Designing a minibinder for a bacterial DUF5666 domain-containing protein

The binder covers a surface of strands and loops on a bacterial DUF5666 domain-containing protein. Here the target presents phenylalanine, valine and leucine among acidic and basic side chains, along with a lysine-rich loop.

Target sequence: MTRRLTISAAFALLLLGAPGMSAHDEFRIIGTIAKRQESQLDVKTKEGKTISIALNKETFISRDKKKVAIAELRIGRSVVVDALGDSIDELVALEVRLVPSLAAAPAK

Starting binder sequence: SEEEQAELRREARALGEELIRAFEALYAEVERRGFIPRGELRAVLDTATALVRAYLALFVRADSTDTEFNRDVLRAYFRLKLAIEKRLR

The predicted pose of the binder on its target:
Amino acid sequence: MTRRLTISAAFALLLLGAPGMSAHDEFRIIGTIAKRQESQLDVKTKEGKTISIALNKETFISRDKKKVAIAELRIGRSVVVDALGDSIDELVALEVRLVPSLAAAPAK
Amino acid sequence: SEEEQAELRREARALGEELIRAFEALYAEVERRGFIPRGELRAVLDTATALVRAYLALFVRADSTDTEFNRDVLRAYFRLKLAIEKRLR
């Protein structure tokens, strides 16, 4: 019977030549809330583009690293959104962080 | 109660680590299989959703500020969710 650990090690070695595969499906959107619907957040970036992002019940909404209610996502608030999707047109939010006014971007 | 909060944070971390492994394994299985019965897909999604909600409740109860780890758990969950939903279309 083949052991799973041996198979996993072989797959890890094969993946050494394909770095960052998981990173290109994730987007970070920084901007100001332009529109808010029950399950959608529209964020206007500093470049002037508005990006629509789906909100899910499992989306983590926070301020200062603590959970806040979805009602805090009001038009005009500054946010950093971490989202997943196949393209900029098909995004769902993992996390929405309320941040102070966007005079400076948050440190990573 | 600092001891109680520290214990809850360890529990949240342990649960989150188990969920990352499980969700990543399920994601790989969904991507590998050509056909998966609709009932199986719904059961997996419903179970994953219940588990991530339990984890998030624990994360909040623990008063955790480990938002990078929290994001890792949610990334694994949403990748699985999106893959299943694509198969259910």

The 89-residue binder meets this surface mainly through helices 2 and 3 and the loop between them. Nothing here is measured; all structures and outcomes are computed predictions. Each mutant is made from the working design, meaning the best one so far.

1. The binder's loop residue Ser64, which grazes target Lys65 and Lys66, changes to Pro. Is predicted binding tighter, looser or the same? Much looser, so Ser64 stays. Pro64 rests against target Phe60, while binder Thr65 loses contact with target Lys65. Proline restricts the backbone and probably bends the loop away from its useful shape.

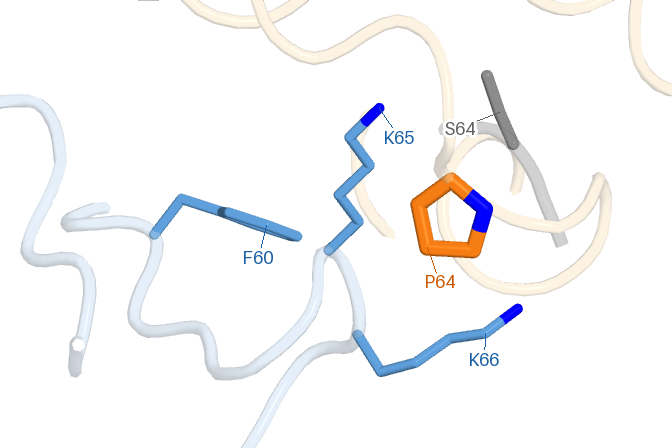
Ser64 to Pro near target Phe60, Lys65 and Lys66, with the old side chain gray, the new one orange and target residues blue. Only one of the repeated predictions is pictured each time, with dashes for its possible hydrogen bonds; some don't hold up in repeat predictions, and the text doesn't count them.

2. This mutant combines Ala50 to Pro, Val60 to Ala and Leu82 to Arg. Ala50 has no steady target contact, Val60 lies against target Lys67, and Leu82 against target Val92. Would you expect weaker binding? Yes, far weaker binding is predicted, and the mutant is dropped. It cannot be placed on the target with confidence. Proline inside helix 2, a smaller residue at 60 and a charge beside a nonpolar partner could each contribute.

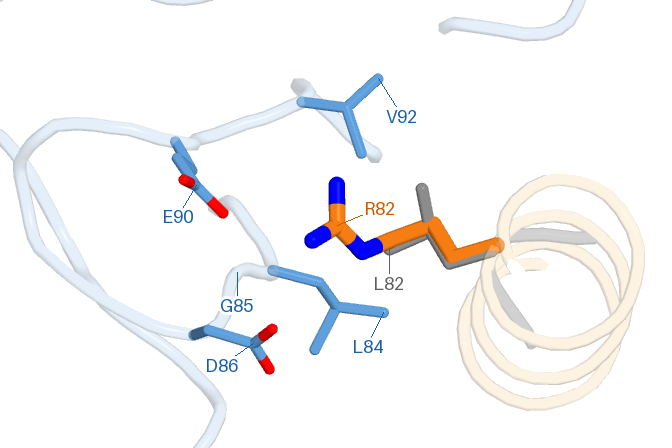
Leu82 to Arg, overlaid on the earlier pose near target Leu84, Asp86 and Val92.

3. In helix 3, Thr67 touches target Lys65, Arg75 forms a salt bridge with target Glu26, and Lys81 just reaches target Asn56. Is changing Thr67 to Trp, Arg75 to Tyr and Lys81 to Leu a predicted improvement? No, it is a large step backward, and the working design stands. No reliable complex emerges. Tyrosine cannot replace the charge pairing, and tryptophan may be too bulky, but their effects cannot be separated.

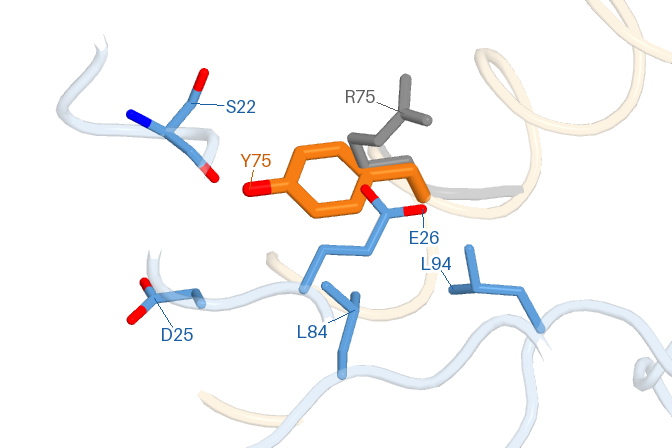
Arg75 to Tyr, overlaid on the earlier pose near target Asp25, Glu26 and Leu94.

4. Now take Lys81 to Gln alone, replacing the lysine that skims target Asn56. What is your verdict: tighter, looser or unchanged? Predicted binding is tighter, and this becomes the working design. Gln81 makes a hydrogen bond to target Asn56. Its shorter side chain ends in an amide that can both donate and accept hydrogen bonds, which likely suits asparagine better than a long, flexible lysine does.

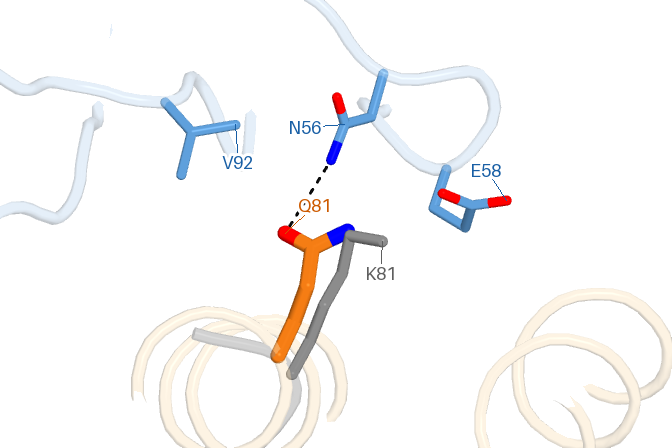
Lys81 to Gln beside target Asn56, Glu58 and Val92.

5. Binder Thr49 brushes target Glu58, Asn70 brushes target Phe60, and Phe78 nestles among target Asn56, Glu58, Val92 and Leu94. Should Thr49 to Arg, Asn70 to His and Phe78 to Ser weaken binding? Yes, much weaker binding is expected, and none is kept. The binder's position becomes uncertain. Losing the ring at 78 is the likeliest cause, since a small polar serine cannot cover the same surface, though the other changes may matter too.

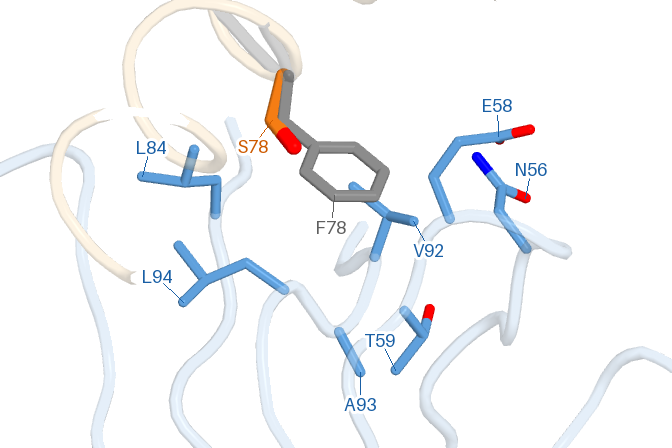
Phe78 to Ser, overlaid on the earlier pose among target Asn56, Glu58, Val92 and Leu94.

6. Consider Thr49 to Gly, Phe59 to Trp and Leu82 to Ala. Thr49 lightly touches target Glu58, Phe59 meets target Phe60, and Leu82 now covers target Leu84 and Val92. Does the prediction improve? No, it falls sharply, and the mutant is set aside. Gly49 and Trp59 keep the same partners, but Ala82 meets target His24 instead, and binder Leu56 loses target Glu58. Poorer nonpolar packing, a larger ring and a helix loosened by glycine are all plausible causes.

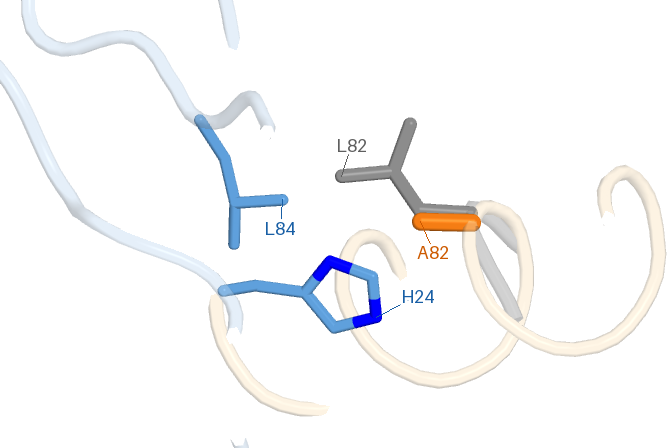
Leu82 to Ala near target His24 and Leu84.

7. Gln81 hydrogen bonds to target Asn56, Leu82 sits against target Leu84 and Val92, and Ala83 has no regular partner. With Gln81 to Phe, Leu82 to Arg and Ala83 to Leu, is binding tighter, looser or the same? Far looser, by prediction, so the working design holds. There is no dependable bound structure to inspect. Phenylalanine cannot make the amide's hydrogen bond, and arginine probably suits the nonpolar patch poorly.

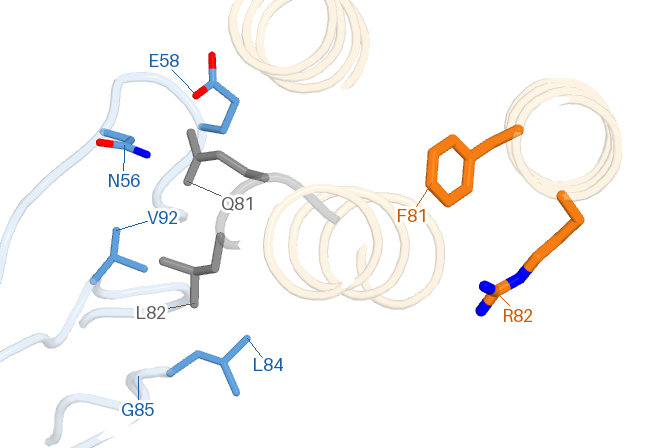
Gln81 to Phe and Leu82 to Arg, overlaid on the earlier pose near target Asn56, Leu84 and Val92.

8. Leu74 leans on target Leu94, Arg75 pairs with target Glu26, and Phe78 spans target Asn56, Glu58, Val92 and Leu94. Would you anticipate weaker binding from Leu74 to Thr, Arg75 to Ala and Phe78 to Met? Yes, a large loss is predicted, and the changes are discarded. The binder finds no convincing placement. Removing a salt bridge while reshaping the nonpolar face probably leaves helix 3 with too little grip.

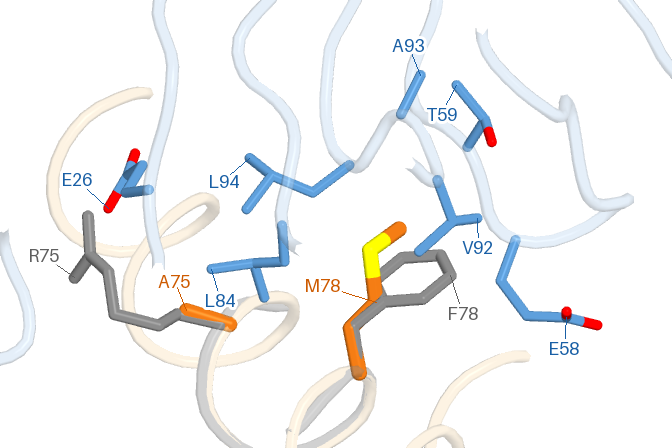
Phe78 to Met and Arg75 to Ala, overlaid on the earlier pose near target Glu26, Val92 and Leu94.

9. Phe59 to Tyr adds a hydroxyl to the binder ring that rests on target Phe60. Is this predicted to improve on the working design? No, it is a major setback, and Phe59 stays. Tyr59 still meets target Phe60, but the binder shifts on the target. A hydroxyl needs room and a hydrogen bond partner, which this site may not readily supply.

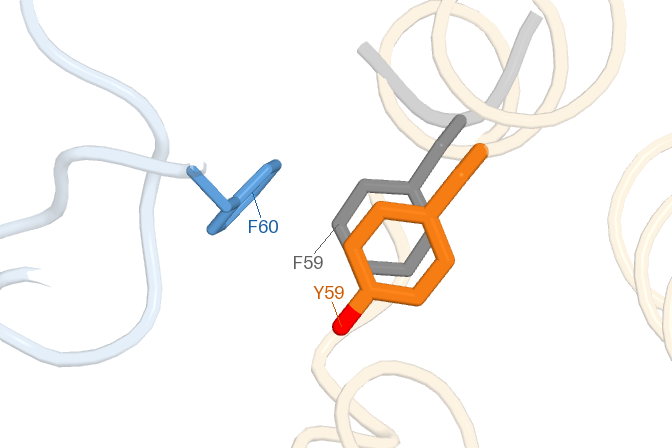
Phe59 to Tyr beside target Phe60.

10. Leu56 lies along target Glu58, Ala57 makes no lasting contact, and Gln81 bonds to target Asn56. How would you call Leu56 to Arg, Ala57 to Asp and Gln81 to Lys: tighter, looser or level? Computed binding is looser, so none carries forward. Arg56 gains a salt bridge to target Glu58 and a hydrogen bond to the backbone of target Lys57, while Asp57 remains unengaged. Binder Leu26 and Thr47 also reach target Phe11, and Leu51 reaches target Ile7. Lys81, however, gives up the hydrogen bond, which may help offset these gains.

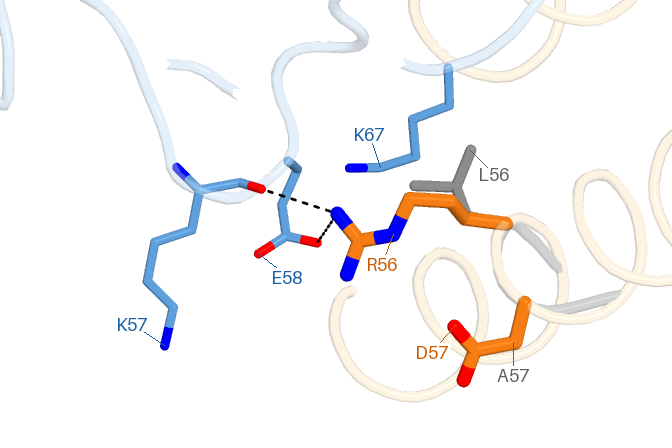
Leu56 to Arg and Ala57 to Asp, with target Lys57, Glu58 and Lys67.

11. Glu31 to Arg, Arg42 to Glu and Glu68 to Asp alter one residue in each binder helix, none in steady contact with the target. Would you expect this mutant to bind less well? No, better binding is predicted, and it becomes the working design. Arg31 grazes target Met21, Ser22 and Ala23, while Glu42 and Asp68 gain no steady partner. Such faint contacts hardly explain the gain, and no single change can take the credit.

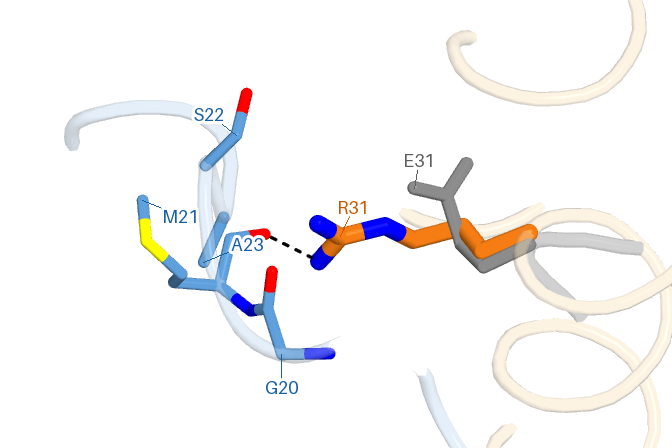
Glu31 to Arg near target Met21, Ser22 and Ala23.

12. Tyr27 in helix 1 skims target Ala23 and His24, while binder Asp68 and Arg87 have no stable target contact. Do Tyr27 to Phe, Asp68 to Glu and Arg87 to Ala improve the prediction? No, it is much worse, and the working design is retained. None of the new residues holds a target contact. The tyrosine hydroxyl may help position helix 1, but the contacts do not account for so large a drop.

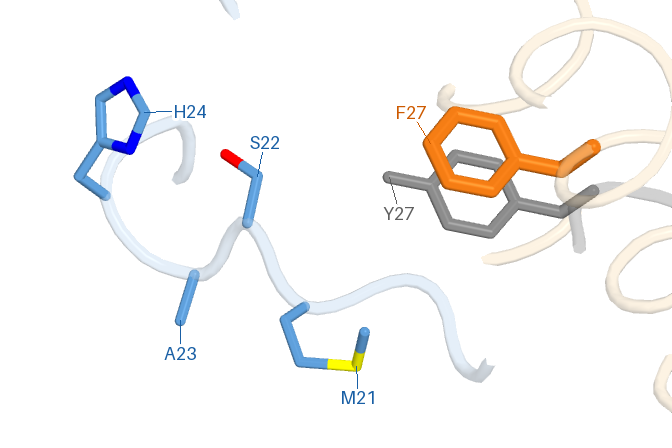
Tyr27 to Phe, with target Ser22, Ala23 and His24.

13. Leu51 lacks a steady partner, Ser64 brushes target Lys65 and Lys66, and Gln81 bonds to target Asn56. Do Leu51 to Gln, Ser64 to Pro and Gln81 to Lys leave binding tighter, looser or the same? Looser in the prediction, so they are dropped. Gln51 touches target Thr6 and Phe11 and hydrogen bonds to the Thr6 backbone. Yet Pro64 only grazes target Lys65, binder Thr65 loses target Lys66, and Lys81 forfeits the hydrogen bond. Those losses apparently count for more.

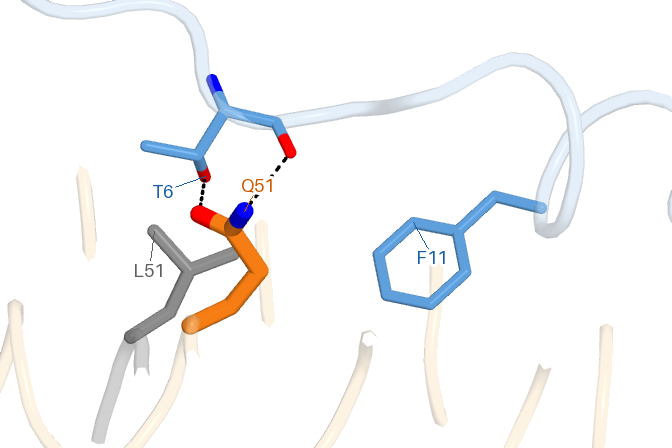
Leu51 to Gln beside target Thr6 and Phe11.

14. Val44 has no consistent target contact, Phe59 meets target Phe60, and Ser64 lightly touches target Lys65 and Lys66. Should Val44 to Ala, Phe59 to Tyr and Ser64 to Pro reduce binding? Yes, weaker binding is expected, and nothing is adopted. Tyr59 keeps target Phe60, now joined by binder Leu56. Ala44 and Pro64 lack steady contacts, and binder Thr65 leaves both lysines, again suggesting a distorted loop. The loss is milder than with Tyr59 or Pro64 alone earlier, so effects do not seem simply to add.

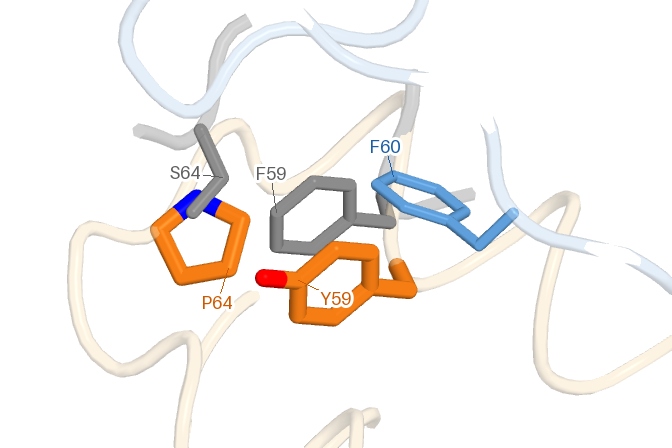
Phe59 to Tyr and Ser64 to Pro, with target Phe60.

15. Ser64 to Pro is now made alone in the current working design, where the serine still grazes target Lys65 and Lys66. Is it a predicted improvement in this setting? No, it is a large step back, and serine stays. The binder shifts, and Pro64 just reaches target Lys65. Binder Thr65 loses both lysines, and Leu74 loses target Phe60. Thr65 loses contact in every Pro64 mutant, which points to the loop's shape.

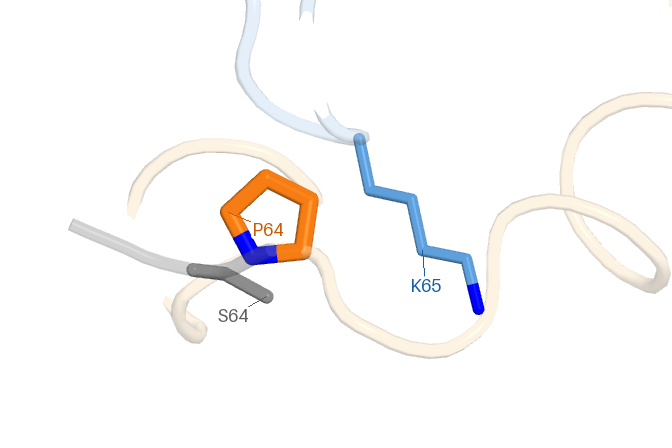
Ser64 to Pro near target Lys65.

16. Gln5 to Leu replaces a helix 1 residue with no steady target contact. What is your verdict: tighter, looser or the same? Predicted binding is about the same, and the working design keeps Gln5. Leu5 also stays clear of the target, which probably explains why its chemistry matters little.

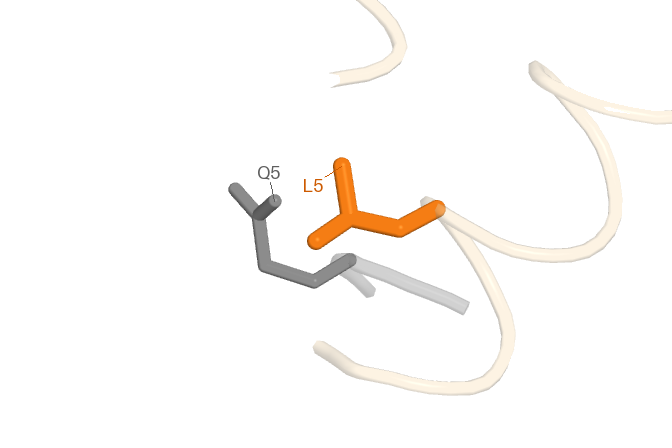
Gln5 to Leu, with no target residue close enough to draw.

The best design overall is mutant 11, carrying Glu31 to Arg, Arg42 to Glu, Glu68 to Asp and the earlier Lys81 to Gln. It is predicted to bind better than the start, and its interface is modelled with confidence.

Final binder sequence: SEEEQAELRREARALGEELIRAFEALYAEVRRRGFIPRGELEAVLDTATALVRAYLALFVRADSTDTDFNRDVLRAYFRLQLAIEKRLR

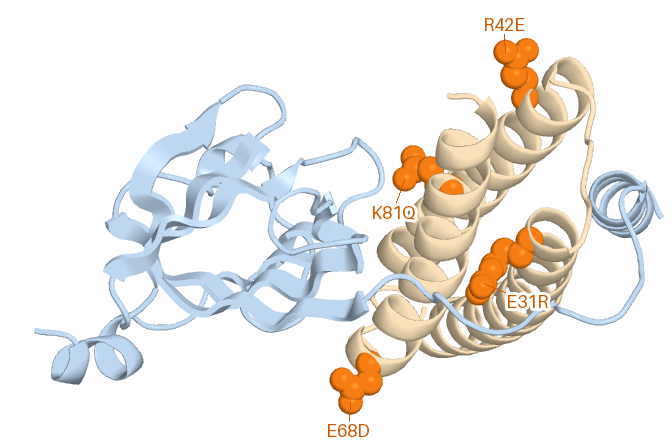
The final complex, with the target pale blue, the binder pale orange and side chains that differ from the start as orange spheres.

Against this target, the predictions favor a closely fitted nonpolar center. Binder Phe59 meets target Phe60, Leu74 spans target Phe60 and Leu94, Phe78 covers target Val92 and Leu94, and Leu82 lies against target His24, Leu84 and Val92. Beside these, they favor a neutral amide at binder position 81 to hydrogen bond with target Asn56, the only gain traced to a single change.

Complementary charges surround that center. Binder Arg53 pairs with target Glu58, Asp63 with target Lys66, Arg71 with target Asp82 and Glu95, Arg75 with target Glu26, and Lys86 with target Asp86, though most of these pairs are never varied.

The predictions most clearly disfavor proline at binder position 64, tyrosine at 59 and lysine at 81. Mutants with several changes also suggest keeping Tyr27, Leu74, Arg75 and Phe78, and avoiding a charged or very small residue at 82. Above all, they favor preserving the existing fit over trading it for extra contacts elsewhere.